# Substitutions in a minibinder for a Salmonella NusG-like protein

The target was a NusG-like N-terminal domain-containing protein from Salmonella.

Target sequence: MSEDKDGVPQWYLIKHERGESNKELLMQWLSLREIECWAPVMIRKTPRADNIVGFRKRSVPVFPGYIFVYVTMNKDVQKYIMSSSAFHHIVSAGKALLPVKADVVERLKRIFPETGIKENINKKDKETLVYLNNEKNNVMREAWLMKQILS

Starting binder: QVKTYTRDQAKQVFKDFVKDFPPADKAKYQAQMKDYLGDFLNDPKVTTFTQVFDMLSDDGRPAKLFKVSGKWKDENGKRRSRDGWLLVVQPN

Modelled complex:
Amino acid sequence: MSEDKDGVPQWYLIKHERGESNKELLMQWLSLREIECWAPVMIRKTPRADNIVGFRKRSVPVFPGYIFVYVTMNKDVQKYIMSSSAFHHIVSAGKALLPVKADVVERLKRIFPETGIKENINKKDKETLVYLNNEKNNVMREAWLMKQILS
Amino acid sequence: QVKTYTRDQAKQVFKDFVKDFPPADKAKYQAQMKDYLGDFLNDPKVTTFTQVFDMLSDDGRPAKLFKVSGKWKDENGKRRSRDGWLLVVQPN
């Protein structure tokens, strides 16, 4: 089956340059071409950095530095995405771009819904939510994601 | 457990993991290594190889997942980085 016809959109994982402002810049850049993107967030209680007793609740990225992008990837689209100063790279398998299977993204959207309400989480998804909420090492959460994508 | 290697240490880990191919297959192995690992192993700017998981590939072969990274300053003094993920799969 050749892809000589109009392609089908797929999910890709894109690394943005360091920091929340680069995430916002890249997502805004993508929205100018109506390219759908999404990044899961979770709530964390963090100790206050200024020696104040207690915790603050923050919305933090589950996979810092990464956004999911839903697009029909061709040379022109790739060039557009790469022209942003907030772009770092597209996650690839060697030289080939690595699409993310839709079921991986759908599962993550069930676990981390945009509304933040986790009403219908099966046992397996709940175990994943608990793991990702408790794993403080960003690299280990990213590795978990890569394992889902590469398996 | 997570372990971080230099380039030379990582090369030895990869060699041990893929059971040091016999000399008769060296050219075949070198081609696979170029295609599979070489983009990162041959880039002198990639200096850190962190093994994160032992896992199975999608076809059931033993594999190791690495996070790879490097940082440098370009000729204008701007800080640059390269990072990525490398799945090293044991040959059949």

All structures and binding outcomes here were computed, and none was measured.

## Binder strands 3 and 4

The first candidate combined L65R, K67L and D83I, and was predicted to bind far worse than the starting design, which served as the running best. Binder K67 and D83 had formed salt bridges with target E142 and K15, respectively, while L65 grazed the target's helical surface from A143 to L150. The substitutions removed both charge pairs and put a charge near hydrophobic side chains. No reliable pose emerged, and their effects could not be separated.

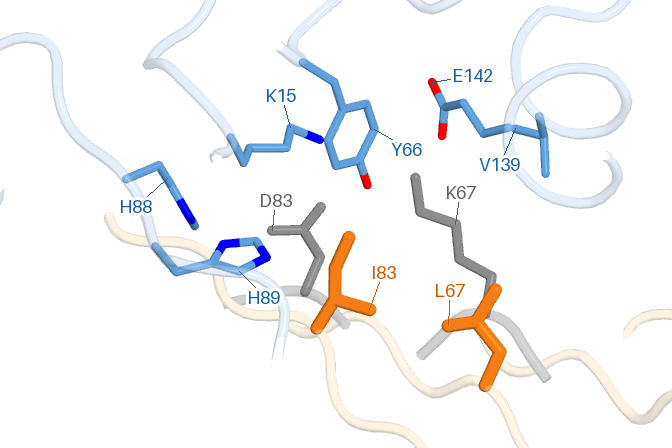
D83I and K67L overlaid on the earlier pose near target K15 and E142, with old side chains gray, new ones orange and target residues blue. The close-ups each come from a single predicted structure, whose polar contacts are dashed; the text goes by what most predictions agree on, which may be fewer bonds.

With D83K and W85R in place, predicted binding was much weaker than for the running best. Binder W85 had packed against target E142, A143 and M146 and hydrogen-bonded to Y66. The model could not place this candidate convincingly. Arginine may have been a poor stand-in for the broad ring, and K83 may have repelled target K15.

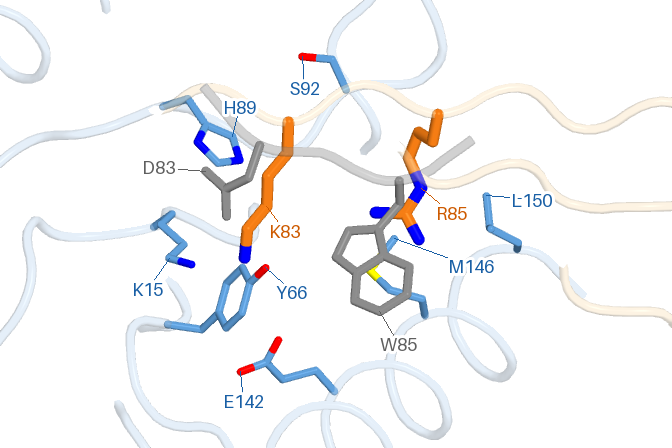
W85R and D83K overlaid on the earlier pose near target K15, Y66, E142 and M146.

Against the running best, V2T with D83H was predicted to leave binding about unchanged. Binder T2 brushed target M140 as valine had. H83 gave up the salt bridge to target K15 and binder S81 lost a hydrogen bond to H88, but binder Y36 gained packing against target S92, A93 and L98. The bridge therefore seemed replaceable, though the candidate was not kept.

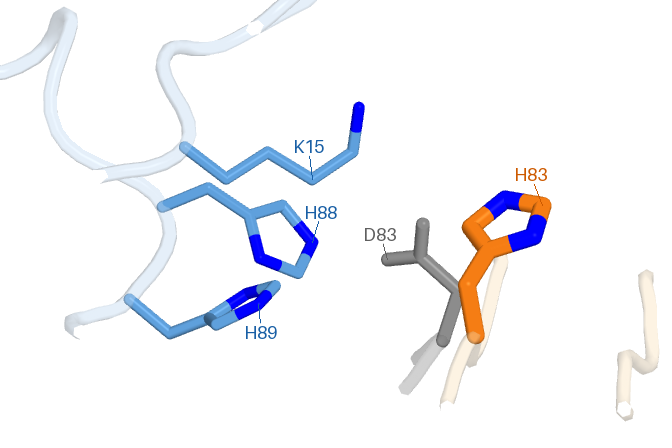
D83H beside target K15, H88 and H89.

## The binder's sheet against the target's helical surface

Relative to the running best, F53L was predicted to bind better, and it was carried forward. On binder strand 2, F53 had touched target M140, A143, W144 and K147, whereas leucine touched only A143. However, binder V52 now reached target V139, and L65 settled against A143. The smaller side chain may have let its neighbours sit closer.

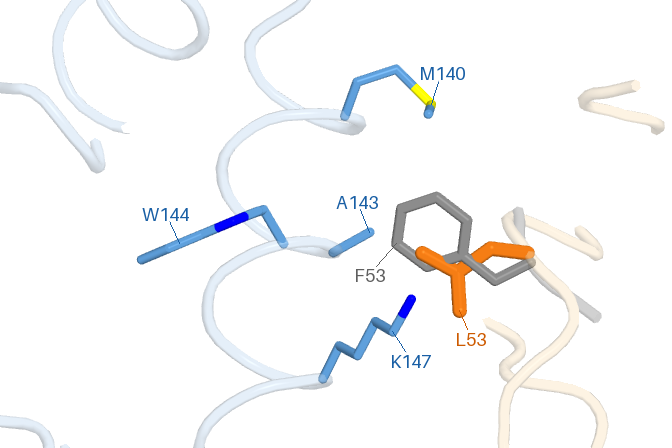
F53L among target M140, A143, W144 and K147.

With D16E, A63L and W85Y in place, modelled binding was weaker than for the running best. Binder Y85 kept the hydrogen bond to target Y66 and added one to E142, but its smaller ring packed only against M146. Binder L63 reached target K147, and position 16 stayed out of contact. The pose shifted, taking binder V52 off target V139 and M140, so lost hydrophobic packing may have outweighed the gains.

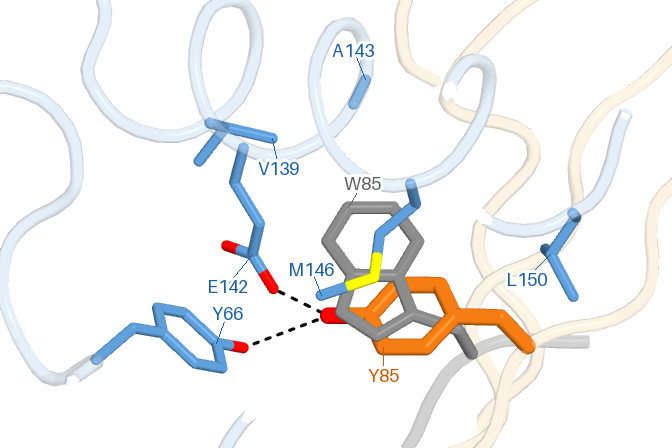
W85Y near target Y66, E142, A143 and M146.

K67I alone was predicted to make a poorer binder than the running best. The lysine had paired with target E142 while lying close to the like-charged K15. Isoleucine removed both interactions and only skimmed target V139 and E142, and binder V52 and D58 also lost packing. The salt bridge was apparently worth more than relief from the repulsion.

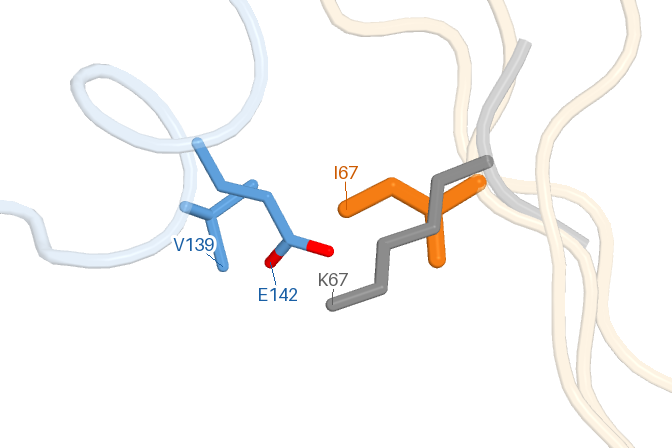
K67I beside target V139 and E142.

The candidate carrying L56V, L65K and L87Y was expected to bind far worse than the running best. The three binder leucines had lain against the target, L56 lightly at S151, L65 at A143 and L87 at L150. No dependable pose was found. A charge beside alanine or a bulky ring beside leucine could each have disturbed the fit.

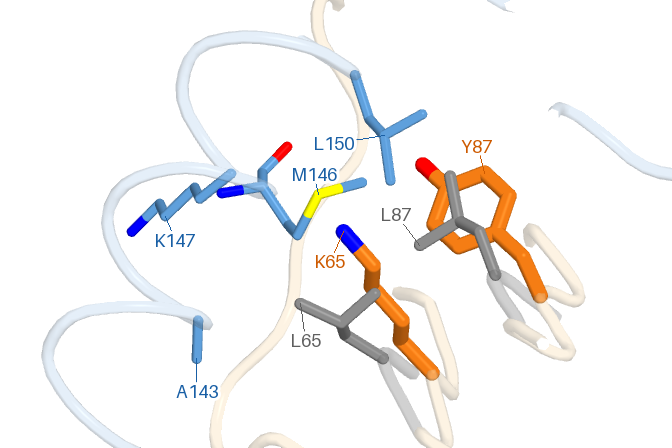
L65K and L87Y overlaid on the earlier pose near target A143, M146, K147 and L150.

With D58N and L65A in place, computed binding was weaker than for the running best. In a binder loop, position 58 traded its contact with target S151 for packing against K147 and a hydrogen bond to Q148. Alanine at 65 no longer reached target A143, and in the shifted pose binder L53 left that residue too. Although binder M55 moved onto A143, it may not have replaced the two leucines.

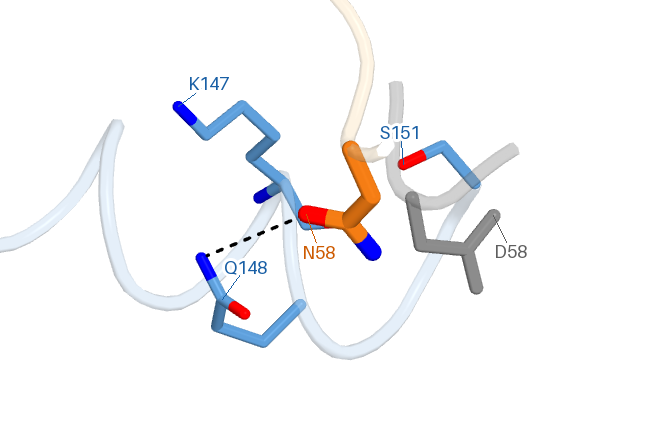
D58N near target K147, Q148 and S151, with the old binder laid onto the new pose.

## Polar contacts and their hydrophobic neighbours

Against the running best, L56V with S81G was predicted to give a much poorer binder. Glycine removed the hydroxyl through which binder S81 had hydrogen-bonded to target H88, and may also have loosened strand 4. Valine shortened a side chain that had only grazed target S151. The pose was too uncertain to show which mattered.

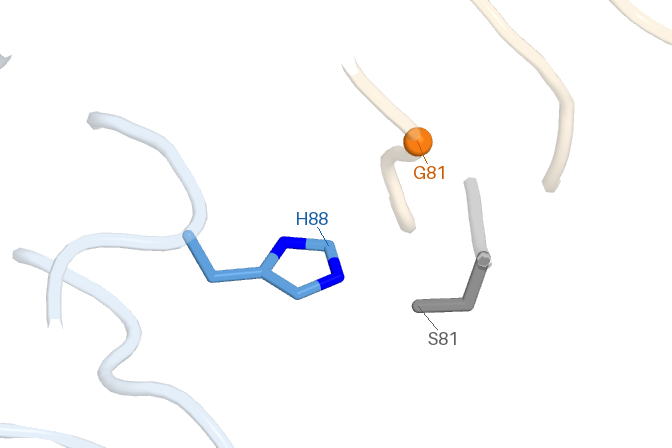
S81G beside target H88.

D58Y on its own was predicted to bind far worse than the running best. The aspartate had rested against target S151, whereas tyrosine packed against L150. Meanwhile, binder V52 lost target M140 and L53 lost A143. The large ring seems to have gained its contact at the expense of packing along strand 2.

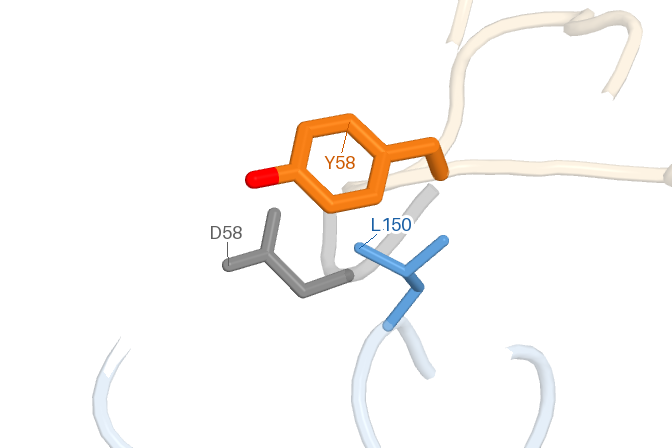
D58Y beside target L150, with the old binder laid onto the new pose.

With V2K, S57F and W85D in place, predicted binding was much weaker than for the running best. Binder V2 had packed against target M140, while S57 had no lasting contact. No credible pose resulted. One plausible cause was the exchange of the binder's tryptophan for a short acid, which could not cover target M146 and might repel E142.

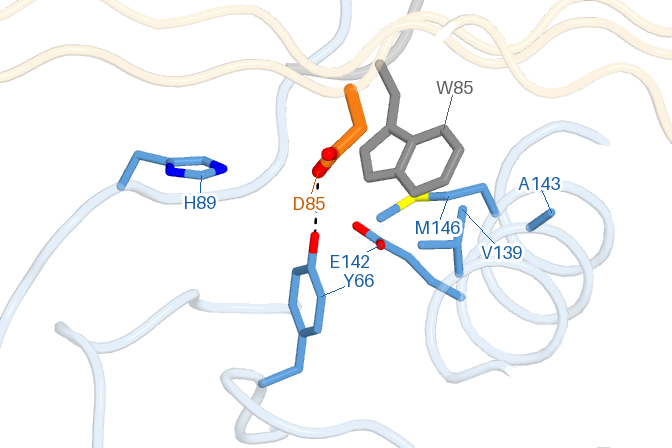
W85D near target Y66, E142, A143 and M146.

L53E with S81K was predicted to make a far poorer binder than the running best, and the model settled on no clear pose. Glutamate brought a charge to where binder L53 had packed against target A143, and burying an unpaired charge is generally costly. Lysine replaced the short serine that had bonded to target H88. Either could have been responsible.

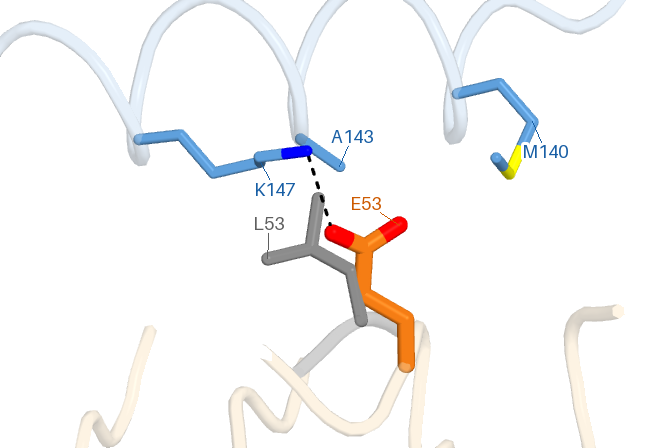
L53E near target M140, A143 and K147.

Relative to the running best, K67E with D83Y was computed to bind far worse. Both binder salt bridges, to target E142 and K15, lost their complementary charge, and no trustworthy pose remained. Since losing the bridge at 83 had been tolerated earlier, an acid facing E142 was a reasonable suspect, although the bulky tyrosine could have contributed.

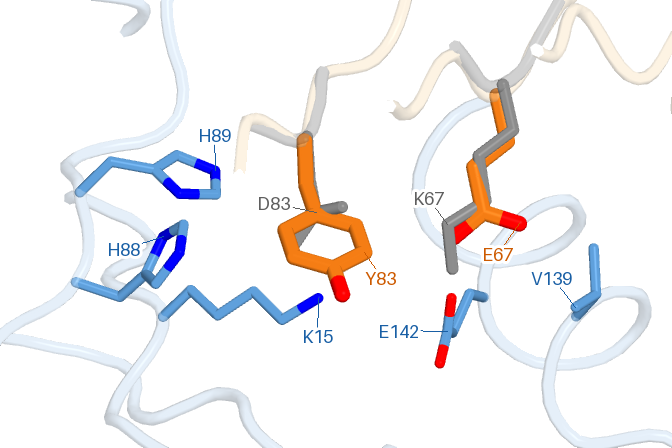
D83Y and K67E overlaid on the earlier pose near target K15, H89 and E142.

## Strand 2 and the surroundings of the interface

With V46I and Q51L in place, modelled binding was stronger, and this candidate became the running best. Neither position touched the target steadily, before or after. Binder D83 gained packing against target K15 and W85 a hydrogen bond to E142, while V52 and L53 left A143. These contacts did not clearly explain the gain.

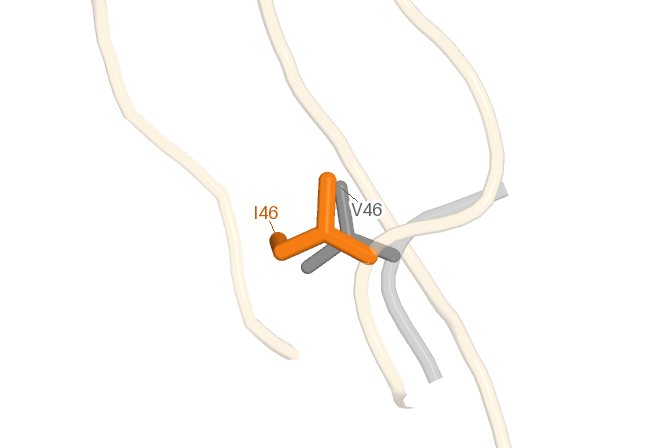
V46I, with no target residue close enough to draw.

Against the running best, T50V, K64L and R80K together were predicted to give a better binder, and all were kept. None made steady contact with the target. Elsewhere, binder D35 formed a salt bridge with target K95 and L56 made a backbone hydrogen bond to K147, while V52 left V139 and D58 left S151. Any benefit was presumably indirect, perhaps through how the sheet sat.

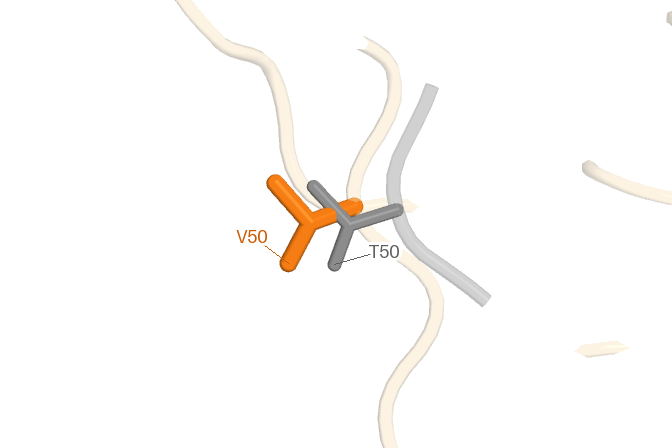
T50V, with no target residue within drawing range.

A31K with L53F was predicted to bind better than the running best, and replaced it. Binder position 31 stayed out of contact. L53 had by then lost its steady contact, and the restored phenylalanine packed against target V139, M140 and A143. Binder V2 packed against target M140, and R82 bonded to the backbone of H88, though the D35 bridge disappeared. The best size at 53 may thus have depended on its surroundings, but A31K could have shared the credit.

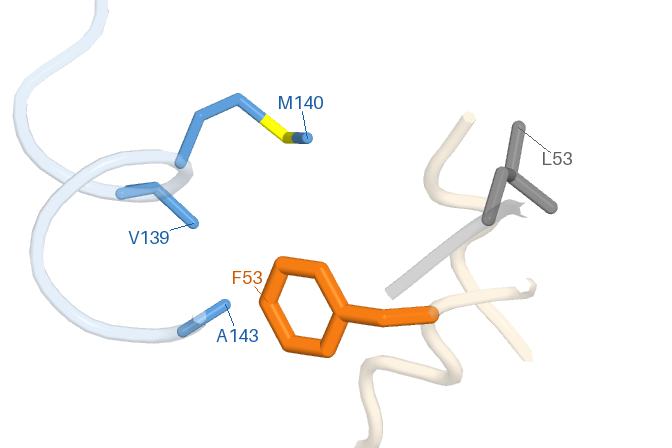
L53F against target V139, M140 and A143, with the old binder laid onto the new pose.

With F53Y in place, predicted binding was much weaker than for the running best. The binder's ring, previously packed against target V139, M140 and A143, now only brushed M140. The pose shifted, and binder D58 lost a salt bridge with target K147. The added hydroxyl probably suited this nonpolar patch poorly.

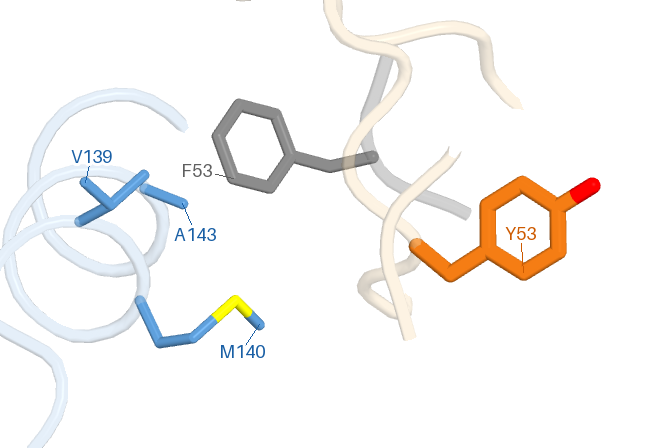
F53Y near target V139, M140 and A143.

## The whole interface

The best design overall carried A31K, V46I, T50V, Q51L, K64L and R80K, with position 53 back at phenylalanine. It had a confidently modelled interface and was predicted to bind far better than the starting design, although none of these six residues steadily touched the target.

Final binder: QVKTYTRDQAKQVFKDFVKDFPPADKAKYQKQMKDYLGDFLNDPKITTFVLVFDMLSDDGRPALLFKVSGKWKDENGKRKSRDGWLLVVQPN

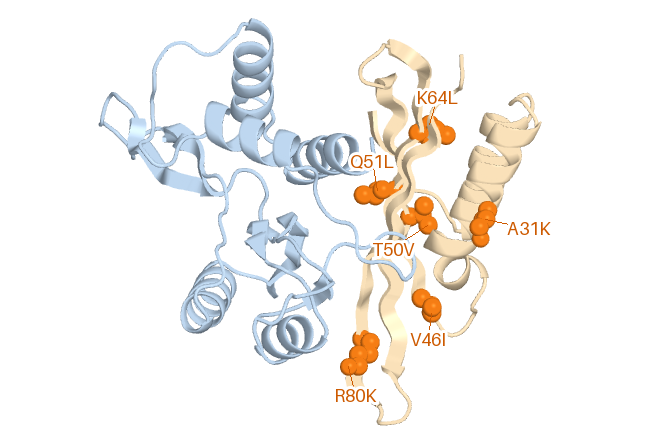
The final complex, with the target pale blue, the binder pale orange and side chains that differ from the start as orange spheres.

The predictions favored hydrophobic cover for the target's helical surface. Binder position 53 needed a nonpolar side chain near target V139, M140 and A143, with leucine or phenylalanine preferred according to context. Binder L65 on target A143, W85 on E142 and M146, and L87 on L150 also seemed worth keeping, though they were changed only in combinations.

Around that packing, the predictions favored a lysine at binder 67 for target E142, an aspartate at 58 near K147 and, less certainly, a serine at 81 for H88. Position 83 paired with target K15 but appeared to tolerate histidine. They argued against tyrosine at 53 or 58, removal of the positive charge at 67 and, from combined substitutions, charges at 53, 65 or 85.